# Fitting a nanobody to a DUF1811 family protein

How does a binder grip a surface that mixes greasy side chains, charges and exposed backbone? The site on this target, a DUF1811 family protein, offers all three across its strands and loops. Covering nonpolar groups is generally favorable, but a polar group stripped of water needs a new partner.

Target sequence: MALYSEMTLDELKEEMKSLQELGRKALEDKRWNEYEIHMTKWYLAKSYEILPSHSIEVGRRYAIAEEEQEYFTVTGLEGIMAWGFRESTGETDSLPIARLEEAPN

Starting nanobody: QVQLQESGGGLVQAGGSLRLSCAASGRTSSIVVMGWFRQAPGKEREFVATITVSNGNTYYTDSVKGRFTISRDNAKNTVYLQMNSLKPDDTAVYYCAAYASVRPGGGGTRGEPYWGQGTQVTVSS

The predicted pose of the binder on its target:
């Protein structure tokens, strides 16, 4: 099993396709822990896929995929990870860049 | 490493105004965002406003939009919060926060916010 950092674009796309199917089955069977594992991996793989062309900006506020009513302001980038803080608490965290979405405001 | 000094809090009647200041000192060149959070008695700390150092972009919590304005004086490393049309619900301790950039390969504190000691704002009805 290759590390995502070492996969080609085609390999990443196949991995993401597999993870989405596994996640769909886990969700249908109400196996929530498995769903979370598969989707966590999906966001890691997606982050590697978009890394060469992402437009995440330090100092900019983003929404977080699959989290309602939460914003994340980026304070640094390191590989596929964005460091920043959660607006609700002011506490720092790191998220894969694929978790960050354009905020409405 | 970074010290934050708030000032400008106090007692004000509803509908009044206050201006908070937060001066940053120490190793300030890595600060990328400064802002304000507040905590009312018996409540969790909540976001008020931030300003991004590099481009001046501002973000506000919904309950203060149109009433509060965050601004920054680059020359003094000082952030201000102009609070207008104050309401009793704005009563809280206001904390200044500063976030430094994360540097690859750096040791020590990574991405932890710096906090001031807080300044009390009390809005009487």
């Amino acid at each position: 099993m290759a590390l995502y950092s070492e996969m080609t674009l085609d390999e990443l796309k196949e991995e993401m396709k597999s993870l989405q199917e596994l996640g769909r089955k886990a969700l249908e069977d109400k196996r929530w822990n498995e769903y979370e594992i598969h989707m966590t991996k999906w966001y890691l793989a997606k982050s590697y896929e978009i890394l060469p062309s992402h437009s995440i900006e330090v100092g900019r506020r983003y929404a977080i995929a699959e989290e309602e009513q939460e914003y994340f302001t980026v304070t640094g980038l390191e590989g596929i990870m964005a460091w920043g803080f959660r607006e609700s608490t002011g506490e720092t965290d790191s998220l894969p860049i694929a978790r960050l979405e354009e905020a409405p405001n | 490493q970074v010290q934050l000094q708030e000032s400008g809090g106090g007692l004000v009647q509803a509908g009044g105004s206050l201006r908070l200041s937060c001066a940053a000192s120490g190793r300030t060149s890595s600060i990328v965002v400064m802002g304000w959070f507040r905590q009312a008695p018996g409540k969790e700390r909540e976001f008020v406003a931030t300003i991004t150092v590099s481009n001046g972009n501002t973000y506000y919590t919904d309950s203060v939009k149109g009433r509060f304005t965050i601004s920054r004086d680059n020359a003094k490393n000082t952030v201000y919060l102009q609070m207008n049309s104050l309401k009793p619900d704005d009563t809280a301790v206001y904390y200044c926060a500063a976030y430094a950039s994360v540097r690859p390969g750096g040791g020590g504190t990574r991405g932890e916010p710096y906090w001031g000691q807080g300044t009390q704002v009390t809005v009487s009805s």

Every structure here is computed, and every verdict on binding comes from prediction rather than measurement. Numbering runs sequentially along each chain, not by an antibody scheme. Each candidate carries swaps in the binder and is compared with the parent, the best design so far. Its swaps are kept only if it becomes the new parent.

## Around CDR2

Problem 1. The swaps are T to V at position 52 in CDR2 and P to G at position 113 in CDR3. T52 rests against target G59 and hydrogen-bonds to its backbone, while P113 grazes target G90 and T92. What happens?

Solution. Predicted affinity falls. V52 lies against target V58, G113 grazes only target T92, and the binder shifts, losing contacts with target F85, T89 and G90. The missing hydroxyl or a looser CDR3 could be responsible.

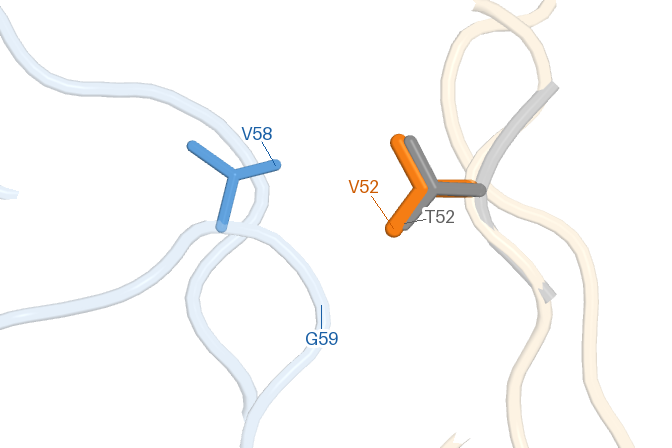
T to V at position 52 near target V58 and G59, with the parent laid onto the new pose (old side chain gray, new orange, target residues blue). Throughout, dashed lines are the polar contacts of just the one model drawn; only those that persist from model to model count as bonds in the text.

Problem 2. This candidate has T to S at position 52 and G to P at position 105 in CDR3. T52 bonds to the target's G59 backbone, and G105 brushes target E78. How does it fare?

Solution. The modelled interface improves, making this the new parent. S52 touches target G59 without the bond, P105 has no stable contact, and binder Y59 gains a hydrogen bond to the target's R61 backbone. Proline may help by stiffening the loop, though neither swap is isolated.

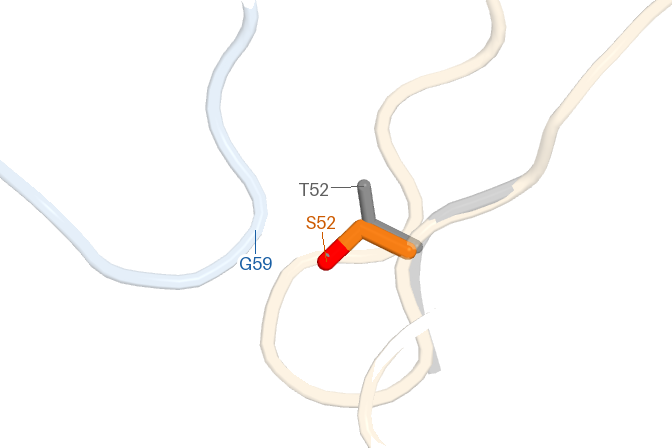
T to S at position 52, beside target G59.

Problem 3. S52 sits against target G59, while T109 in CDR3 has no lasting partner. What follows from S to K at position 52 and T to G at position 109?

Solution. Predicted affinity decreases sharply. K52 still touches target G59 and bonds to the target's V58 backbone, but binder Y59 loses its hydrogen bond. Lysine may be too long for this spot, or glycine may slacken CDR3.

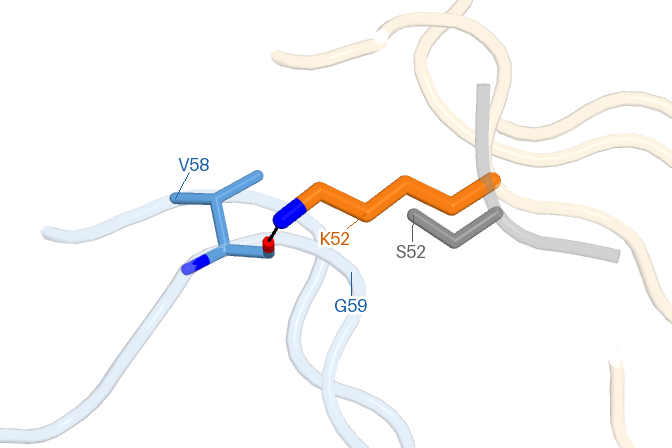
S to K at position 52, with target V58 and G59.

Problem 4. Take S to T at position 52 and V to T at position 53. S52 contacts target G59, and V53 has no regular partner. Does the prediction move?

Solution. Predicted binding is essentially unchanged, so the parent stays. T52 recovers the bond to target G59, while T53 remains unengaged. Either small hydroxyl side chain appears to suit position 52.

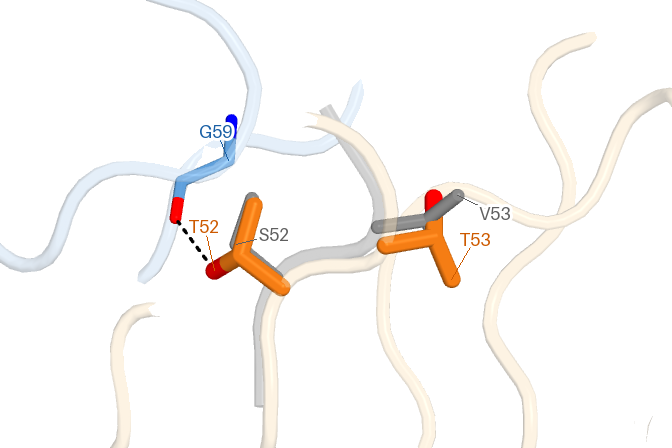
S to T at position 52 and V to T at position 53, near target G59.

## The CDR3 loop

Problem 5. Neither R103 nor P104 holds a steady contact with the target. What comes of R to P at position 103 and P to G at position 104?

Solution. Predicted affinity rises, and this candidate becomes the parent. P103 stays unengaged, and G104 only skims target E78. Elsewhere, binder framework residue F47 meets target S88 and pairs with it backbone to backbone. Binder S52 trades packing for a hydrogen bond to the target's G59 backbone, while binder Y59 loses its bond. The reshaped loop may let the whole nanobody seat better.

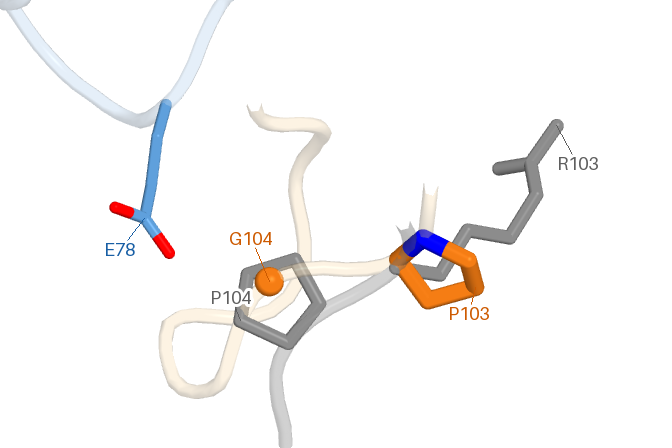
R to P at position 103 and P to G at position 104, near target E78.

Problem 6. The swaps are Y to W at position 99 and P to G at position 105. Y99 nestles among target T75, F85, G90 and T92, bonding to the G90 backbone, and P105 grazes target E78. What is the effect?

Solution. Predicted binding is reduced. W99 keeps all those contacts except target T92, G105 disengages, and the binder's framework loses its bonds to target S88 and T89. A larger ring or a more flexible loop may disturb the seating.

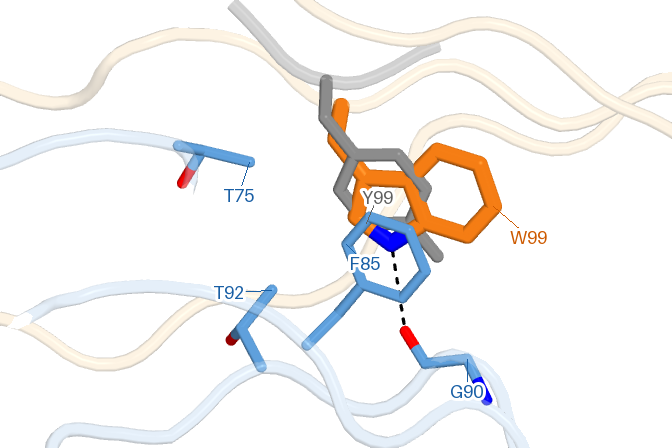
Y to W at position 99, among target T75, F85, G90 and T92.

Problem 7. G104 lightly touches target E78, to which the backbone of binder G106 hydrogen-bonds. How do G to R at position 104 and G to E at position 106 fare?

Solution. The modelled interface deteriorates. R104 forms a salt bridge with target E78, but E106 puts a negative charge beside that same carboxylate. Repulsion, or the loss of two pliable glycines, plausibly outweighs the attraction.

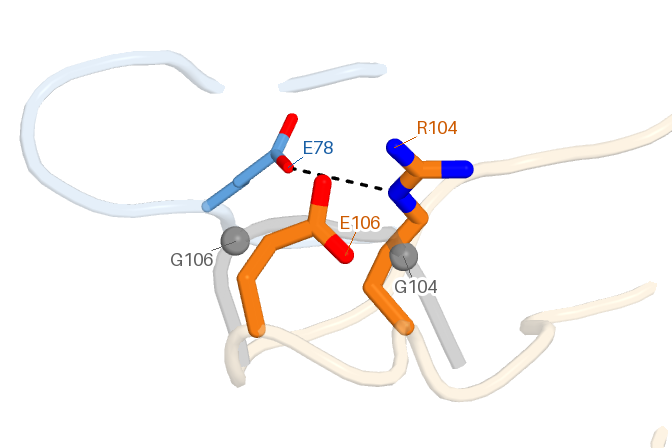
G to R at position 104 and G to E at position 106, around target E78.

## CDR2 and CDR3 across the target's strands

Problem 8. Consider S to W at position 54 and T to I at position 109. S54 skims target V58 and G59. In this parent, T109 hydrogen-bonds to the target's L77 backbone through both its own backbone and its hydroxyl. What results?

Solution. Predicted affinity is much lower. W54 leans on target V58 and I109 on target G76, but only the backbone bond to target L77 survives, and the framework's pairing with target S88 disappears. The added nonpolar contact apparently cannot repay the lost hydrogen bonds.

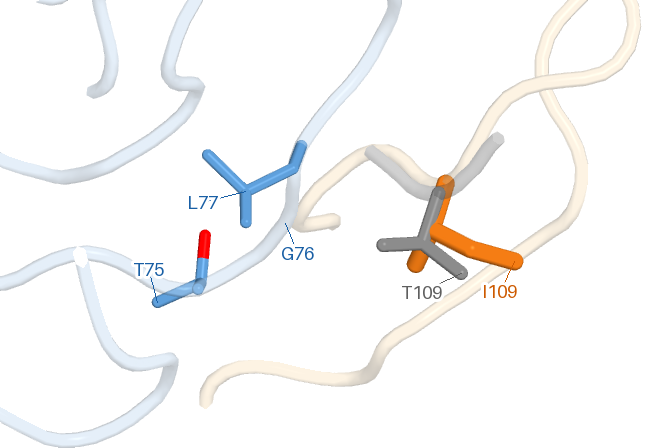
T to I at position 109, with target T75, G76 and L77.

Problem 9. Binder Y59 lies against target R61, and T109 bonds to target L77. What about Y to F at position 59 with T to S at position 109?

Solution. Predicted affinity holds about level, and the parent is retained. Both new residues reproduce the old contacts. This suggests that the hydroxyl at position 59 and the methyl at position 109 are dispensable.

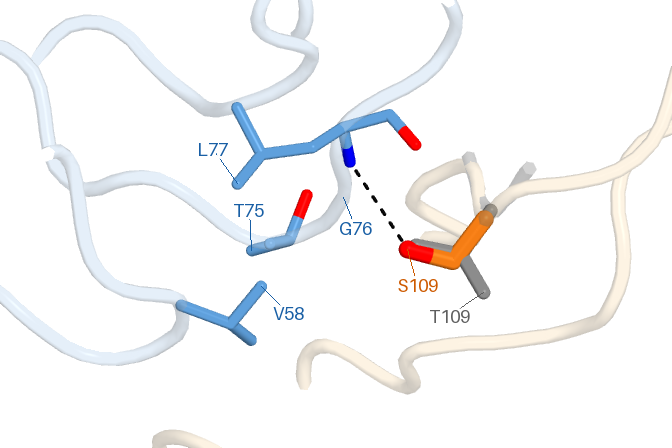
T to S at position 109, with target V58, T75, G76 and L77.

Problem 10. This candidate carries Y to K at position 99 and T to H at position 109. Y99 covers the patch around target F85, and T109 holds the target's L77 backbone. How does the interface respond?

Solution. The modelled interface deteriorates severely. No reliable pose emerges, so the new contacts are unknown. Losing the aromatic ring, the small hydroxyl side chain or both may remove an anchor.

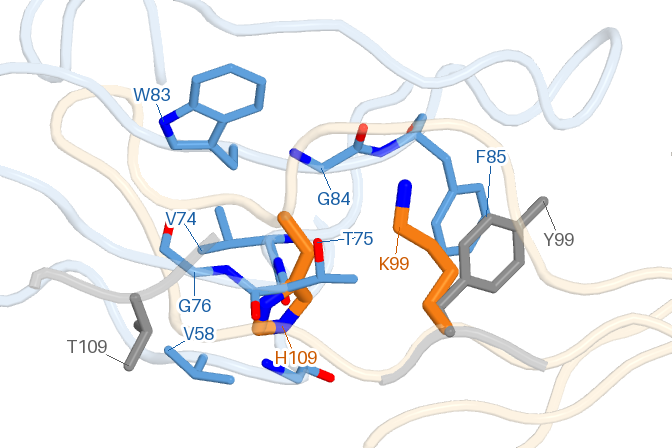
Y to K at position 99 and T to H at position 109, laid onto the parent's pose near target residues including V58, T75, W83 and F85.

Problem 11. T50 touches target F85, and S101 hydrogen-bonds to the target's T75 backbone. What do T to F at position 50 and S to D at position 101 do?

Solution. Predicted affinity falls steeply. F50 still meets target F85, but D101 merely brushes target T75 and G76, and the bonds to target S88 and G59 vanish. Aspartate cannot donate a hydrogen bond as serine does, which may matter, as may the bulk of F50.

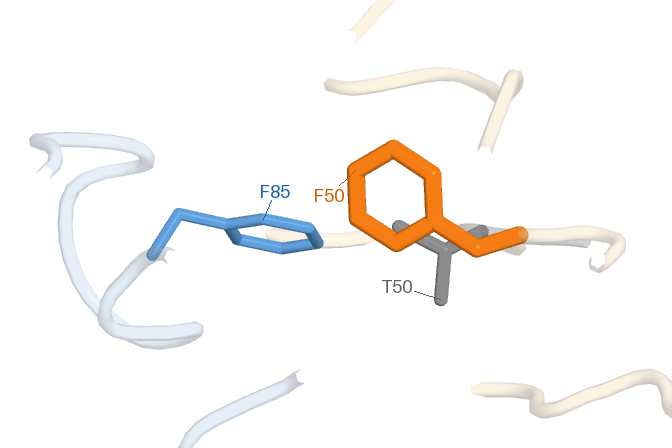
T to F at position 50, against target F85.

Problem 12. Here Y to K at position 99 accompanies G to E at position 104. Y99 spans target T75, F85, G90 and T92, while G104 skims target E78. What is predicted?

Solution. Predicted binding is greatly reduced, and the binder cannot be placed with confidence. Both candidates with K99 behave this way, which points toward the lost ring, although E104 might also repel target E78.

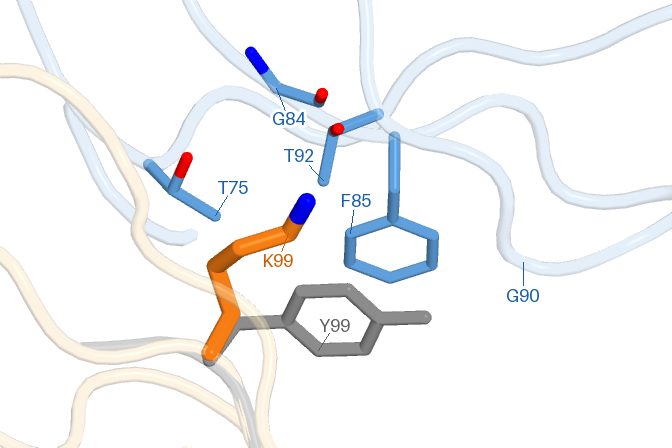
Y to K at position 99, laid onto the parent's pose among target T75, G84, F85, G90 and T92.

Problem 13. N55 makes glancing contact with target G59, as A100 does with target T75. What follows from N to G at position 55 and A to K at position 100?

Solution. There is a large decrease in predicted affinity. G55 disengages, K100 just reaches target W83, and the binder moves, giving up framework contacts with target S88 and T89. Lysine may not fit where alanine does, but such faint contacts leave the cause unclear.

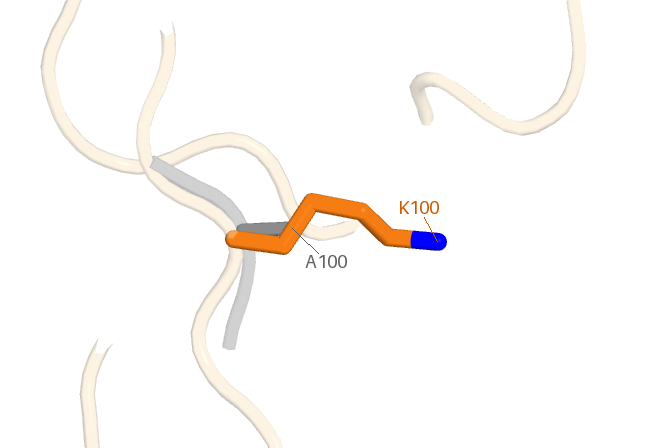
A to K at position 100, with the parent laid onto the new pose.

## CDR1 and its neighboring loops

Problem 14. The swaps are V to I at position 32 in CDR1 and R to M at position 110 in CDR3. V32 rests on target V58 and T75. R110 lies along target W83 and E78, forming a salt bridge with the latter. What changes?

Solution. Predicted affinity is lower. I32 preserves valine's contacts and M110 still touches target W83, but the link to target E78 is gone. The lost charge pair is the likeliest cause.

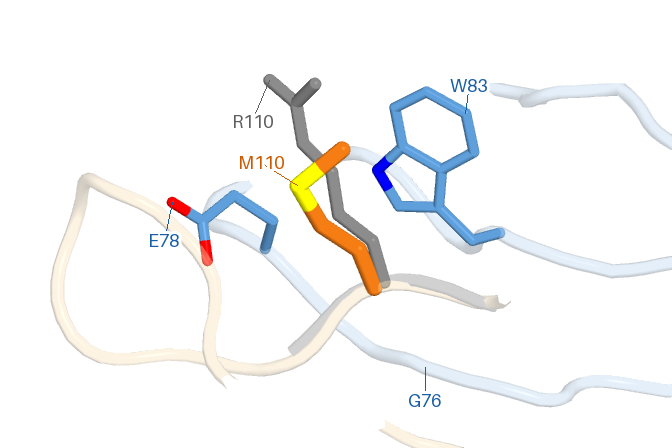
R to M at position 110, with target G76, E78 and W83.

Problem 15. V32 contacts target V58 and T75, and T109 bonds to target L77. How does a candidate with V to A at position 32 and T to H at position 109 compare?

Solution. Its predicted affinity is far lower, with no dependable pose to inspect. Alanine may leave a gap, and histidine may be too bulky to lie along the target's backbone.

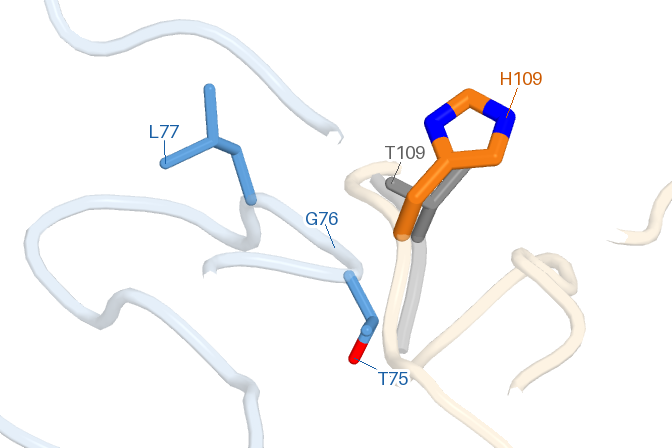
T to H at position 109, laid onto the parent's pose beside target T75, G76 and L77.

Problem 16. Take S to D at position 101 and G to S at position 107. S101 bonds to the target's T75 backbone, and G107 brushes target E78. What happens?

Solution. The modelled interface deteriorates greatly, leaving the pose uncertain. Both candidates with D101 suffer large predicted losses, suggesting that a carboxylate is poorly tolerated there, though it is never tested alone.

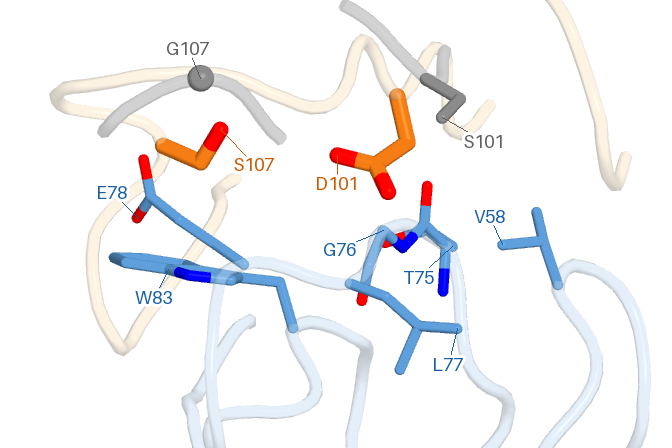
S to D at position 101 and G to S at position 107, laid onto the parent's pose near target residues including T75, E78 and W83.

Problem 17. Binder Y59 leans on target R61, while G108 grazes target L77 and E78. What comes of Y to R at position 59 and G to P at position 108?

Solution. Predicted affinity decreases heavily, and no trustworthy pose is found. The new arginine could repel target R61, or proline could force an unsuitable bend in CDR3.

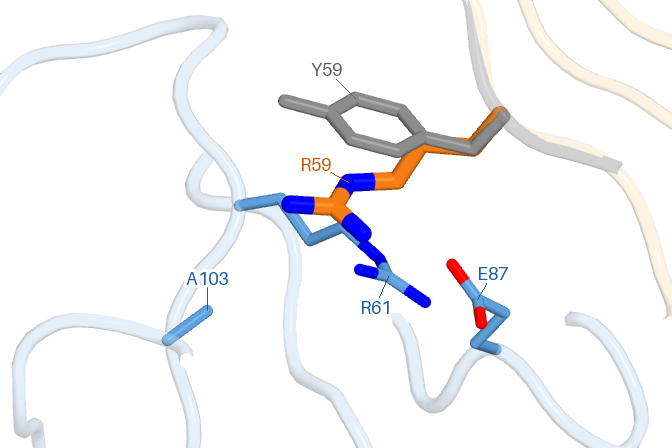
Y to R at position 59, laid onto the parent's pose with target R61, E87 and A103.

Problem 18. The swaps are S to P at position 52 and G to R at position 107. S52 bonds to the target's G59 backbone, and G107 lightly touches target E78. How does this candidate fare?

Solution. Predicted binding is strongly reduced. P52 touches target G59 without the bond, R107 finds no stable partner, and the binder shifts, losing framework contacts with target S88 and T89. Either swap might distort its loop.

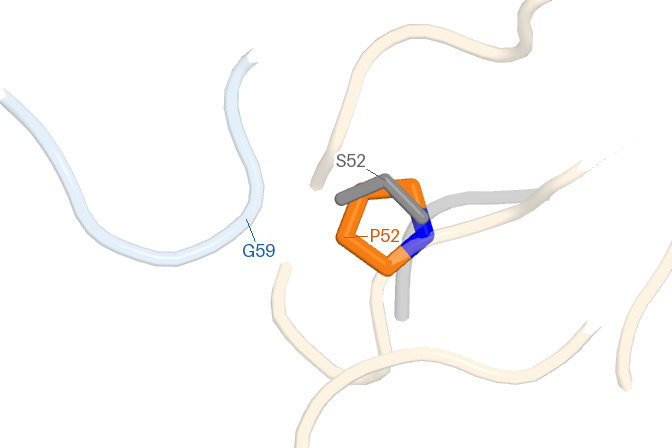
S to P at position 52, beside target G59.

## The whole interface

The best design is candidate 5, whose predicted affinity is far higher than the starting nanobody's. It carries T to S at position 52, R to P at position 103, P to G at position 104 and G to P at position 105.

Final sequence: QVQLQESGGGLVQAGGSLRLSCAASGRTSSIVVMGWFRQAPGKEREFVATISVSNGNTYYTDSVKGRFTISRDNAKNTVYLQMNSLKPDDTAVYYCAAYASVPGPGGGTRGEPYWGQGTQVTVSS

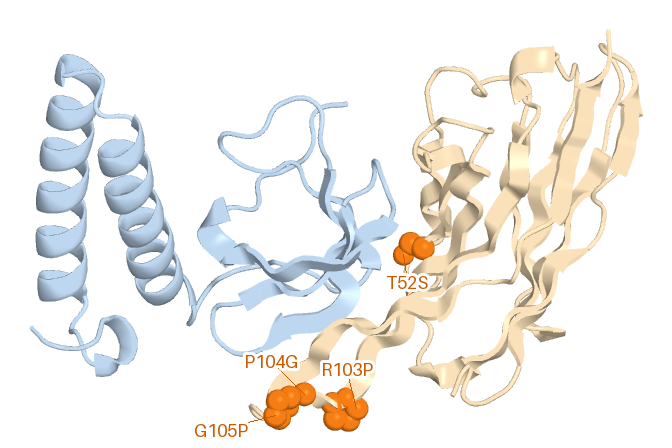
The final complex, with the target pale blue, the binder pale orange and side chains that differ from the start as orange spheres.

What does this target want from a binder? Because the swaps come in pairs, preferences at single positions are inferences. The predictions favor tyrosine at position 99 over target F85, a patch shared with binder V33 and T50. They also favor valine at position 32, an aromatic ring at position 59 against target R61, and arginine at position 110 opposite target E78.

Along the target's exposed backbone, they favor small hydroxyl side chains: serine or threonine at binder positions 52 and 109, and serine at 101. Binder framework residues F37, R45, F47 and W115 hold the stretch from target E87 to G90. Prolines and glycines at binder positions 103 to 108 seem to contribute mainly through loop shape.

The predictions disfavor candidates that put bulky residues in the small hydroxyl positions, lysine at 99 or 100, aspartate at 101, or like charges near target E78 and R61. A new local contact is no guarantee of higher predicted affinity, especially when the existing hydrogen bonds to the target's backbone are lost.